The target is a DUF2493 domain-containing protein, possibly a single domain of it. Its binding site combines an extended stretch near the N terminus, neighbouring strands, and a helix bearing both charged and nonpolar side chains.

Target sequence: MTDVTDIFLPKRVFLFSGHMIDRPDRPKPRFPPEREDAVTKDIAGVLDRLQAGAVDLAVCSGACGSDLIFAELMLGRGAHVNLHLPFEPAVFVRDSVDFANANWRERFDAVRADPGARTIVLPEAQTADERQLSPYERTNLWMLERALSCGAQKVHFICVWDGAAGDGPGGTGHMVEAVEAAGGIAEPPIHPLGFTR

The starting design is an 85-residue minibinder: MLELTREEAAEALRELAEDAKRRGDKGQFEALRGFMRLLEEGARAFLKAESESRDILYMIDRFGIAYYIRLEDSAGLYRRFRARR

Folding the sequences together gives this model.
């Protein structure tokens, strides 16, 4: 039951997008597993500077690597987290979580079980244009839409991105442009290999 | 604050989205499309008169998270739907 005393009105929304941990067979490194601690520190640094906490809503997906690191950091600061998934969790884990070895499956399950987290699965495509997009592209657009629905000027976009390609719908470049055009703030991208911005 | 029925909310959202499109306000148009999706997901809709010239539309999802948009329309959606009561 929801009433006025149970309602959470976020004062700020963190929209997040970022690279997964590299698949074992990736020919050129983009986010190798040994970079996790450094990327975690970089994300945490942004969150500390912005004083992220209980007044914030985080909007992200649940892939291994950047998404789960971000979600863990936000939950640890008392924020609410919406995990947007392109598929039912069992399918999503196989496609985007378990491939990277290590404990990412356990971390995904722990994030979803946290009382500050909610899992939301992508609804069916409504239009022919939507059906032309992959579920991952549609999920990113859906996250953008949901963050903007909180109030566009409340939106801070954080990303872990190597700067390569991303102009298509739901890509990181598109997300930066859309957030800024709507009046939100896009933080400088965090490069997963640590290159200076 | 006035809770709208699902039918009233759909009517209001379609009207607001058409107006935003007509004005070329892409940001507001996309936010209102997002509100239409929230409504389809079962969110509850509420109107509040913030001032004589400004209403706020709130959507509250099943988790209790509130989403809102300030409506710059002086037509007074709040007063219009309240009058139907």
């Amino acid at each position: 039951m929801t009433d006025v005393t149970d309602i959470f009105l976020p004062k700020r929304v963190f929209l997040f997008s970022g690279h997964m941990i590299d698949r074992p067979d990736r020919p050129k490194p983009r986010f190798p597993p040994e970079r996790e601690d450094a990327v975690t520190k970089d994300i945490a640094g942004v969150l500390d500077r912005l004083q992220a906490g209980a007044v914030d809503l985080a909007v992200c997906s649940g892939a291994c690597g950047s998404d789960l690191i971000f979600a863990e950091l936000m939950l640890g600061r008392g924020a609410h987290v919406n995990l947007h998934l392109p598929f039912e969790p069992a399918v999503f884990v196989r496609d985007s979580v378990d491939f990277a070895n290590a404990n990412w499956r356990e971390r995904f399950d722990a994030v979803r079980a946290d009382p500050g987290a909610r899992t939301i699965v992508l609804p069916e495509a409504q239009t022919a244009d939507e059906r032309q997009l992959s579920p991952y592209e549609r999920t990113n657009l859906w996250m953008l839409e949901r963050a903007l629905s909180c109030g566009a000027q409340k939106v801070h976009f954080i990303c872990v991105w190597d700067g390569a390609a991303g102009d298509g719908p739901g890509g990181t470049g598109h997300m930066v442009e859309a957030v800024e055009a709507a009046g939100g703030i896009a933080e400088p991208p965090i490069h997963p290999l640590g290159f200076t911005r | 604050m006035l809770e709208l029925t699902r039918e009233e909310a759909a009517e209001a959202l379609r009207e607001l989205a058409e107006d935003a499109k007509r004005r070329g306000d892409k940001g507001q148009f996309e936010a209102l499309r997002g509100f239409m999706r929230l409504l389809e997901e079962g969110a509850r809709a509420f109107l509040k008169a913030e001032s004589e010239s400004r209403d706020i539309l709130y959507m509250i999802d099943r988790f209790g998270i509130a989403y809102y948009i300030r409506l710059e329309d002086s037509a007074g959606l709040y007063r219009r739907f309240r009058a139907r009561r």

The binder's third strand pairs its backbone with target F8 and S149, while its second helix lies against the target helix around E145 and R146. All structures and binding outcomes here are computed, not measured. Each variant is compared with the reference, the best design so far, which is initially the starting design.

The binder mutation F63E is predicted to weaken binding. From a loop, F63 rests against target R118 and I120, whereas glutamate keeps only the R118 contact. A complementary charge apparently does not make up for the ring's nonpolar packing.

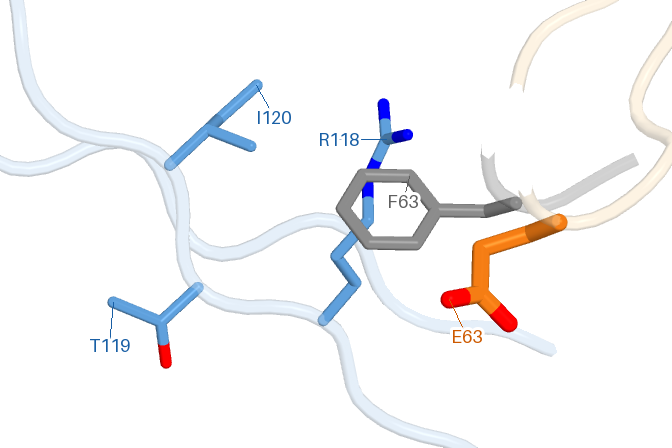
F63E beside target R118 and I120, with the old side chain gray, the new one orange and target residues blue. Dashes in these pictures mark polar contacts in a single prediction; the discussion ignores those that don't recur across predictions.

For G34K, in the second helix, the predicted effect is strongly negative. Glycine only grazes target E145 and S149, and the lysine variant cannot be placed reliably. The helices probably approach too closely here to admit a long side chain.

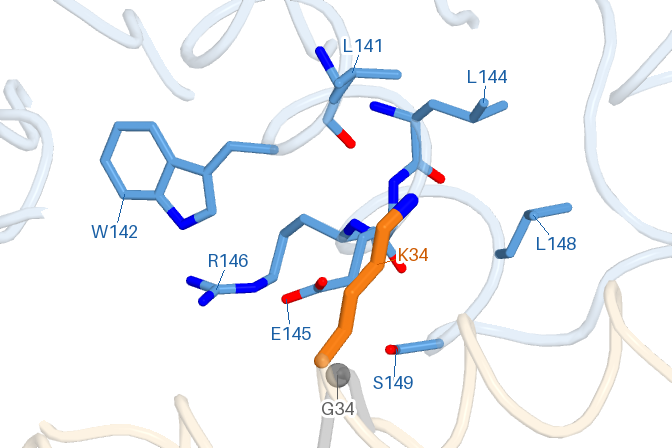
G34K overlaid on the reference pose, near target E145, L148 and S149.

A variant combining L38W and F63E is predicted to bind much more weakly. In the reference, L38 lies against target R146 and F63 against R118 and I120; the variant has no dependable binding geometry. Since F63E alone costs less, the bulky tryptophan probably adds a penalty.

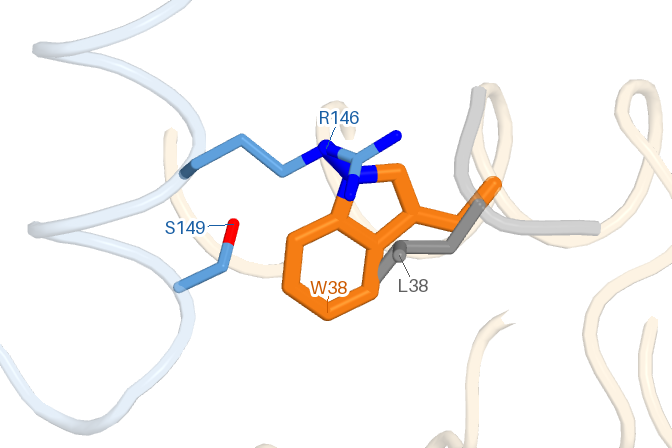
L38W beside target R146 and S149.

Together, E40R and F63V are predicted to weaken binding greatly. Binder E40 has no persistent target contact, and valine may be too short to replace the ring against target R118 and I120. The modelled complex is uncertain, however, and neither mutation is tested alone.

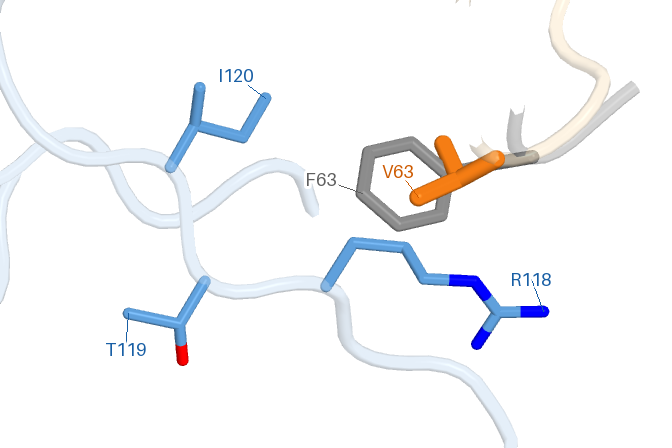
F63V with target R118, T119 and I120.

Pairing A31E with A66E has a large negative predicted effect. A31 just brushes target S149, while A66 touches L9 and forms a backbone hydrogen bond with F8. No convincing complex emerges, perhaps because these close-fitting positions cannot accommodate larger, charged groups, though either mutation could be responsible.

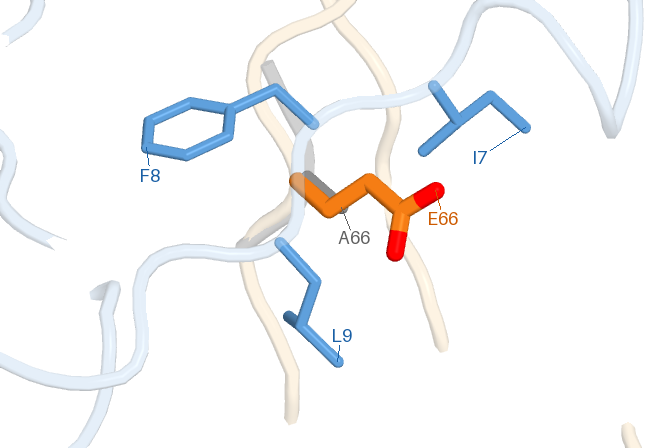
A66E superimposed on the reference pose, beside target I7, F8 and L9.

I65W, in the third strand, is predicted to weaken binding sharply. Isoleucine nestles among target P10, L57 and R118, whereas the tryptophan variant finds no reliable placement. Both are hydrophobic, so size and shape seem to matter here.

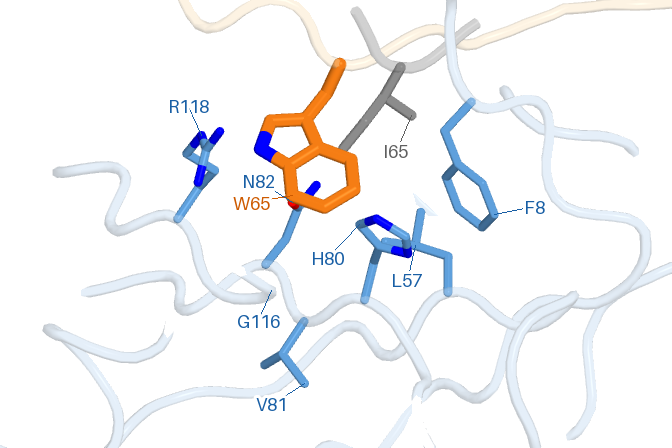
I65W among target F8, L57, H80 and R118.

With L38F and Y67E, the design is predicted to bind far more weakly. Both original residues touch target R146, and Y67 also covers S149 and C150. Losing that aromatic cover or crowding R146 could be the cause, but the variant's geometry is too uncertain to say.

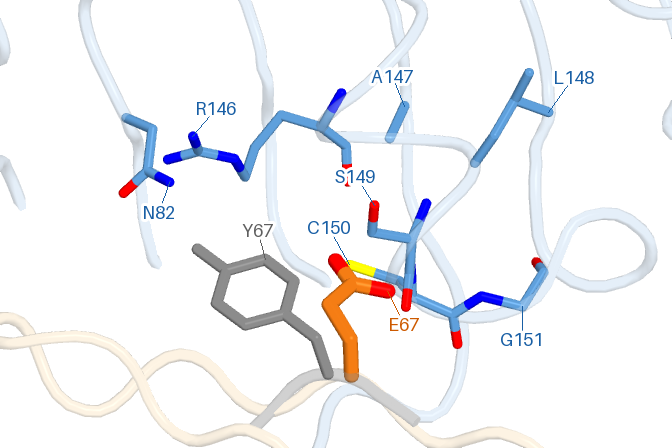
Y67E overlaid on the reference pose, near target N82, R146, S149 and C150.

The predicted effect of I65M is negative. Methionine retains the contact with target L57 and reaches F8, but gives up P10 and R118. A flexible, unbranched chain seems to fill this site less well than isoleucine.

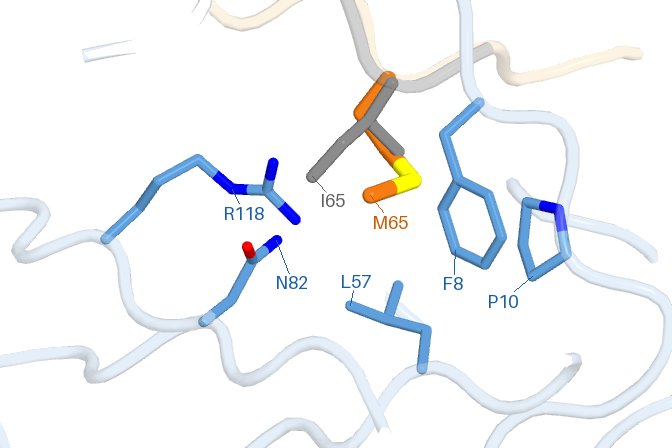
I65M with target F8, P10, L57 and R118.

E41R is predicted to weaken binding substantially. Binder E41, on the second helix, forms a salt bridge with target R146, and the variant cannot be positioned with confidence. Reversing the charge probably turns an attraction into a repulsion.

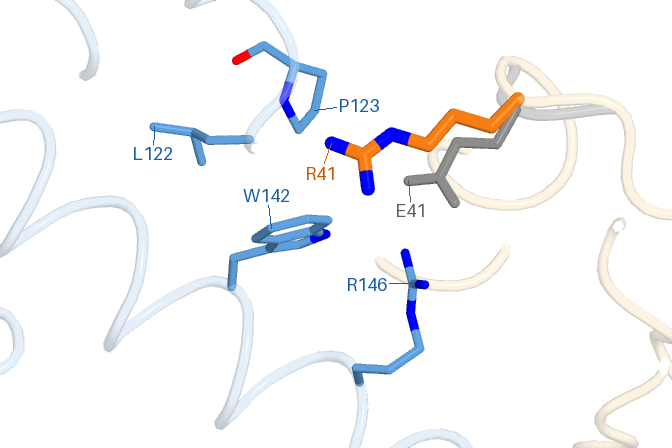
E41R placed on the reference pose, near target W142 and R146.

The variant carrying I60M and I65K is predicted to bind much more weakly. I60, in the second strand, normally contacts target I7, and I65 meets the patch around L57. The variant has no well-defined pose; burying lysine's charge is a plausible cause, although I60M may contribute.

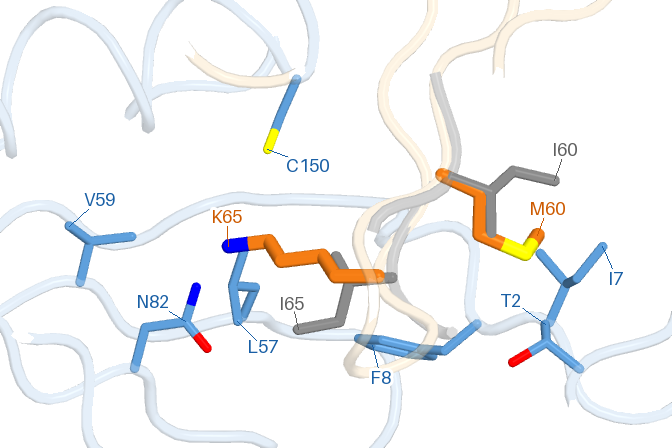
I65K and I60M overlaid on the reference pose, with target I7, F8 and L57.

E30L, in the second helix, is predicted to strengthen binding greatly. Glutamate only skims target E145, whereas leucine packs against both E145 and L148. Nearby, binder R33 gains packing and a salt bridge with E145. The mutation probably adds nonpolar contact while removing a like charge from beside E145. This variant becomes the reference.

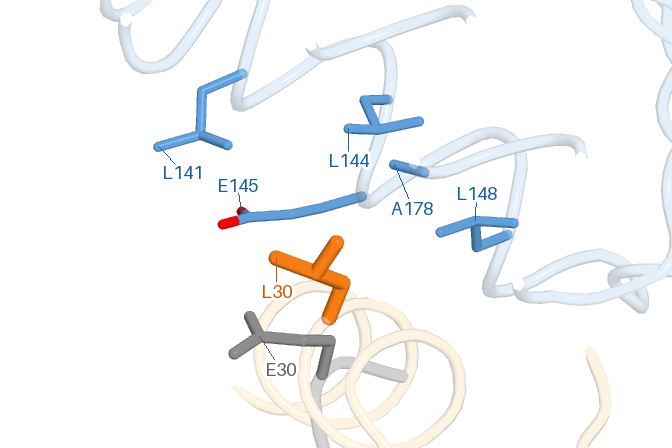
E30L beside target L144, E145 and L148.

Adding R44S and R70K leaves predicted binding about the same. Neither strand position holds a lasting target contact before or after, although R44 hydrogen-bonds to the backbone of target T2 in the starting design. Binder R37 gains contact with target W142 without evident benefit, and the mutations are not kept.

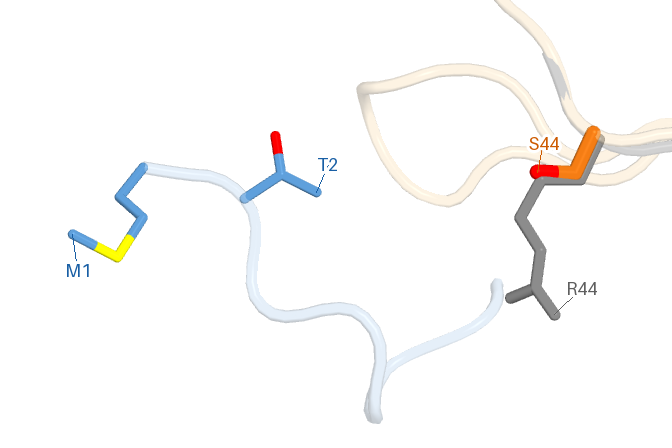
R44S near target M1 and T2.

With R23K and Y68V, the design is predicted to bind more tightly. Position 23, in the first helix, makes no sustained target contact with either side chain. Valine at 68 keeps the backbone hydrogen bond to target S149 but loses tyrosine's packing against L9 and K154. These contacts do not explain the gain, and neither mutation can be credited alone. Both join E30L in the reference.

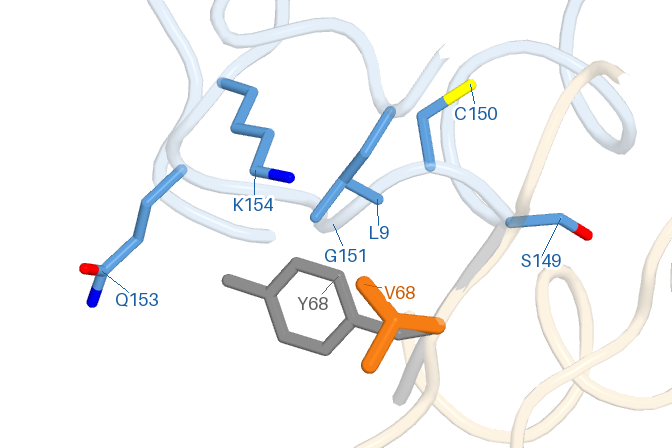
Y68V with target L9, S149 and K154.

For R33F with I65R, the predicted effect is strongly negative. The first removes the charge that pairs with target E145, and the second brings a charge to the patch formed by target P10, L57 and the already positive R118. Either could explain why no credible complex is modelled.

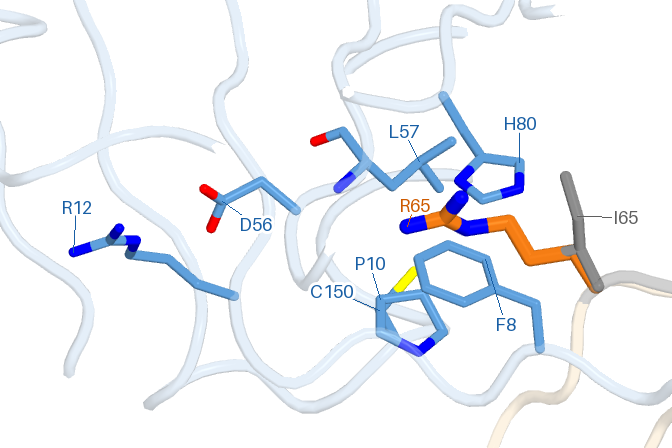
I65R superimposed on the reference pose, near target F8, P10 and L57.

I65Y is predicted to weaken binding greatly. Tyrosine keeps target L57 and R118, loses P10, and adds F8, N82 and H80, with a hydrogen bond to the last. Wider contact evidently need not mean a better fit, and the compact shape of isoleucine may be what suits this site.

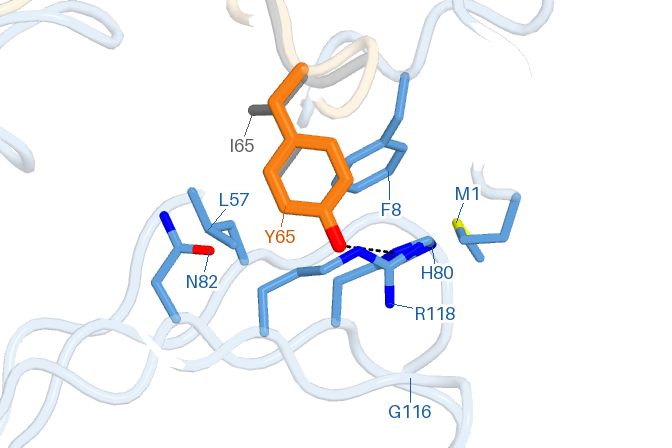
I65Y among target F8, L57, H80, N82 and R118.

The best design overall carries R23K, E30L and Y68V, and is predicted to bind far more tightly than the start, with a confidently modelled interface.

Its sequence is: MLELTREEAAEALRELAEDAKRKGDKGQFLALRGFMRLLEEGARAFLKAESESRDILYMIDRFGIAYVIRLEDSAGLYRRFRARR

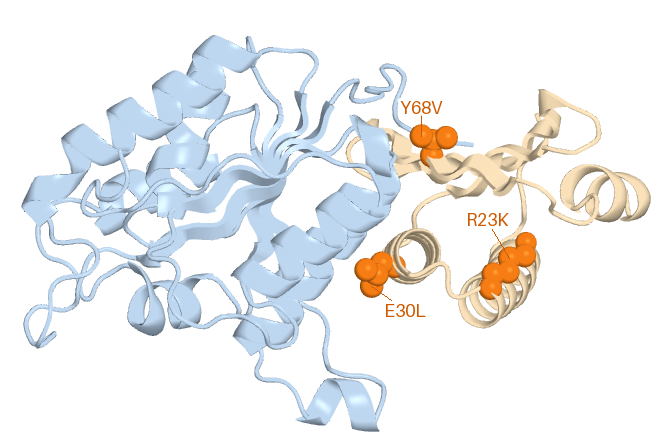
The final complex, with the target pale blue, the binder pale orange and the side chains of R23K, E30L and Y68V as orange spheres.

Against this target, the predictions favor a binder that pairs a strand with the exposed backbone and matches the target helix in shape and charge. Binder G64 and A66 hydrogen-bond to target F8, and position 68 to S149, all through the backbone, so valine suffices at 68. The preferred side chains alongside are phenylalanine at 63 and isoleucine at 65, while I60 covers target I7 and Y67 covers R146, S149 and C150, also hydrogen-bonding to N82 in the final model.

On the binder helix, the predictions favor leucine at 30 against target L148, glycine at 34, and an acidic residue at 41 facing target R146, which L38 also touches. Arginines at 33 and 37 complement target E145, with R37 also reaching E130. The changes to avoid are a long side chain at 34, a positive charge at 41, an acid at 63, and aromatic or flexible replacements at 65. Variants with paired mutations also caution, less conclusively, against acids at 31, 66 and 67, aromatic rings at 33 and 38, and a positive charge at 65.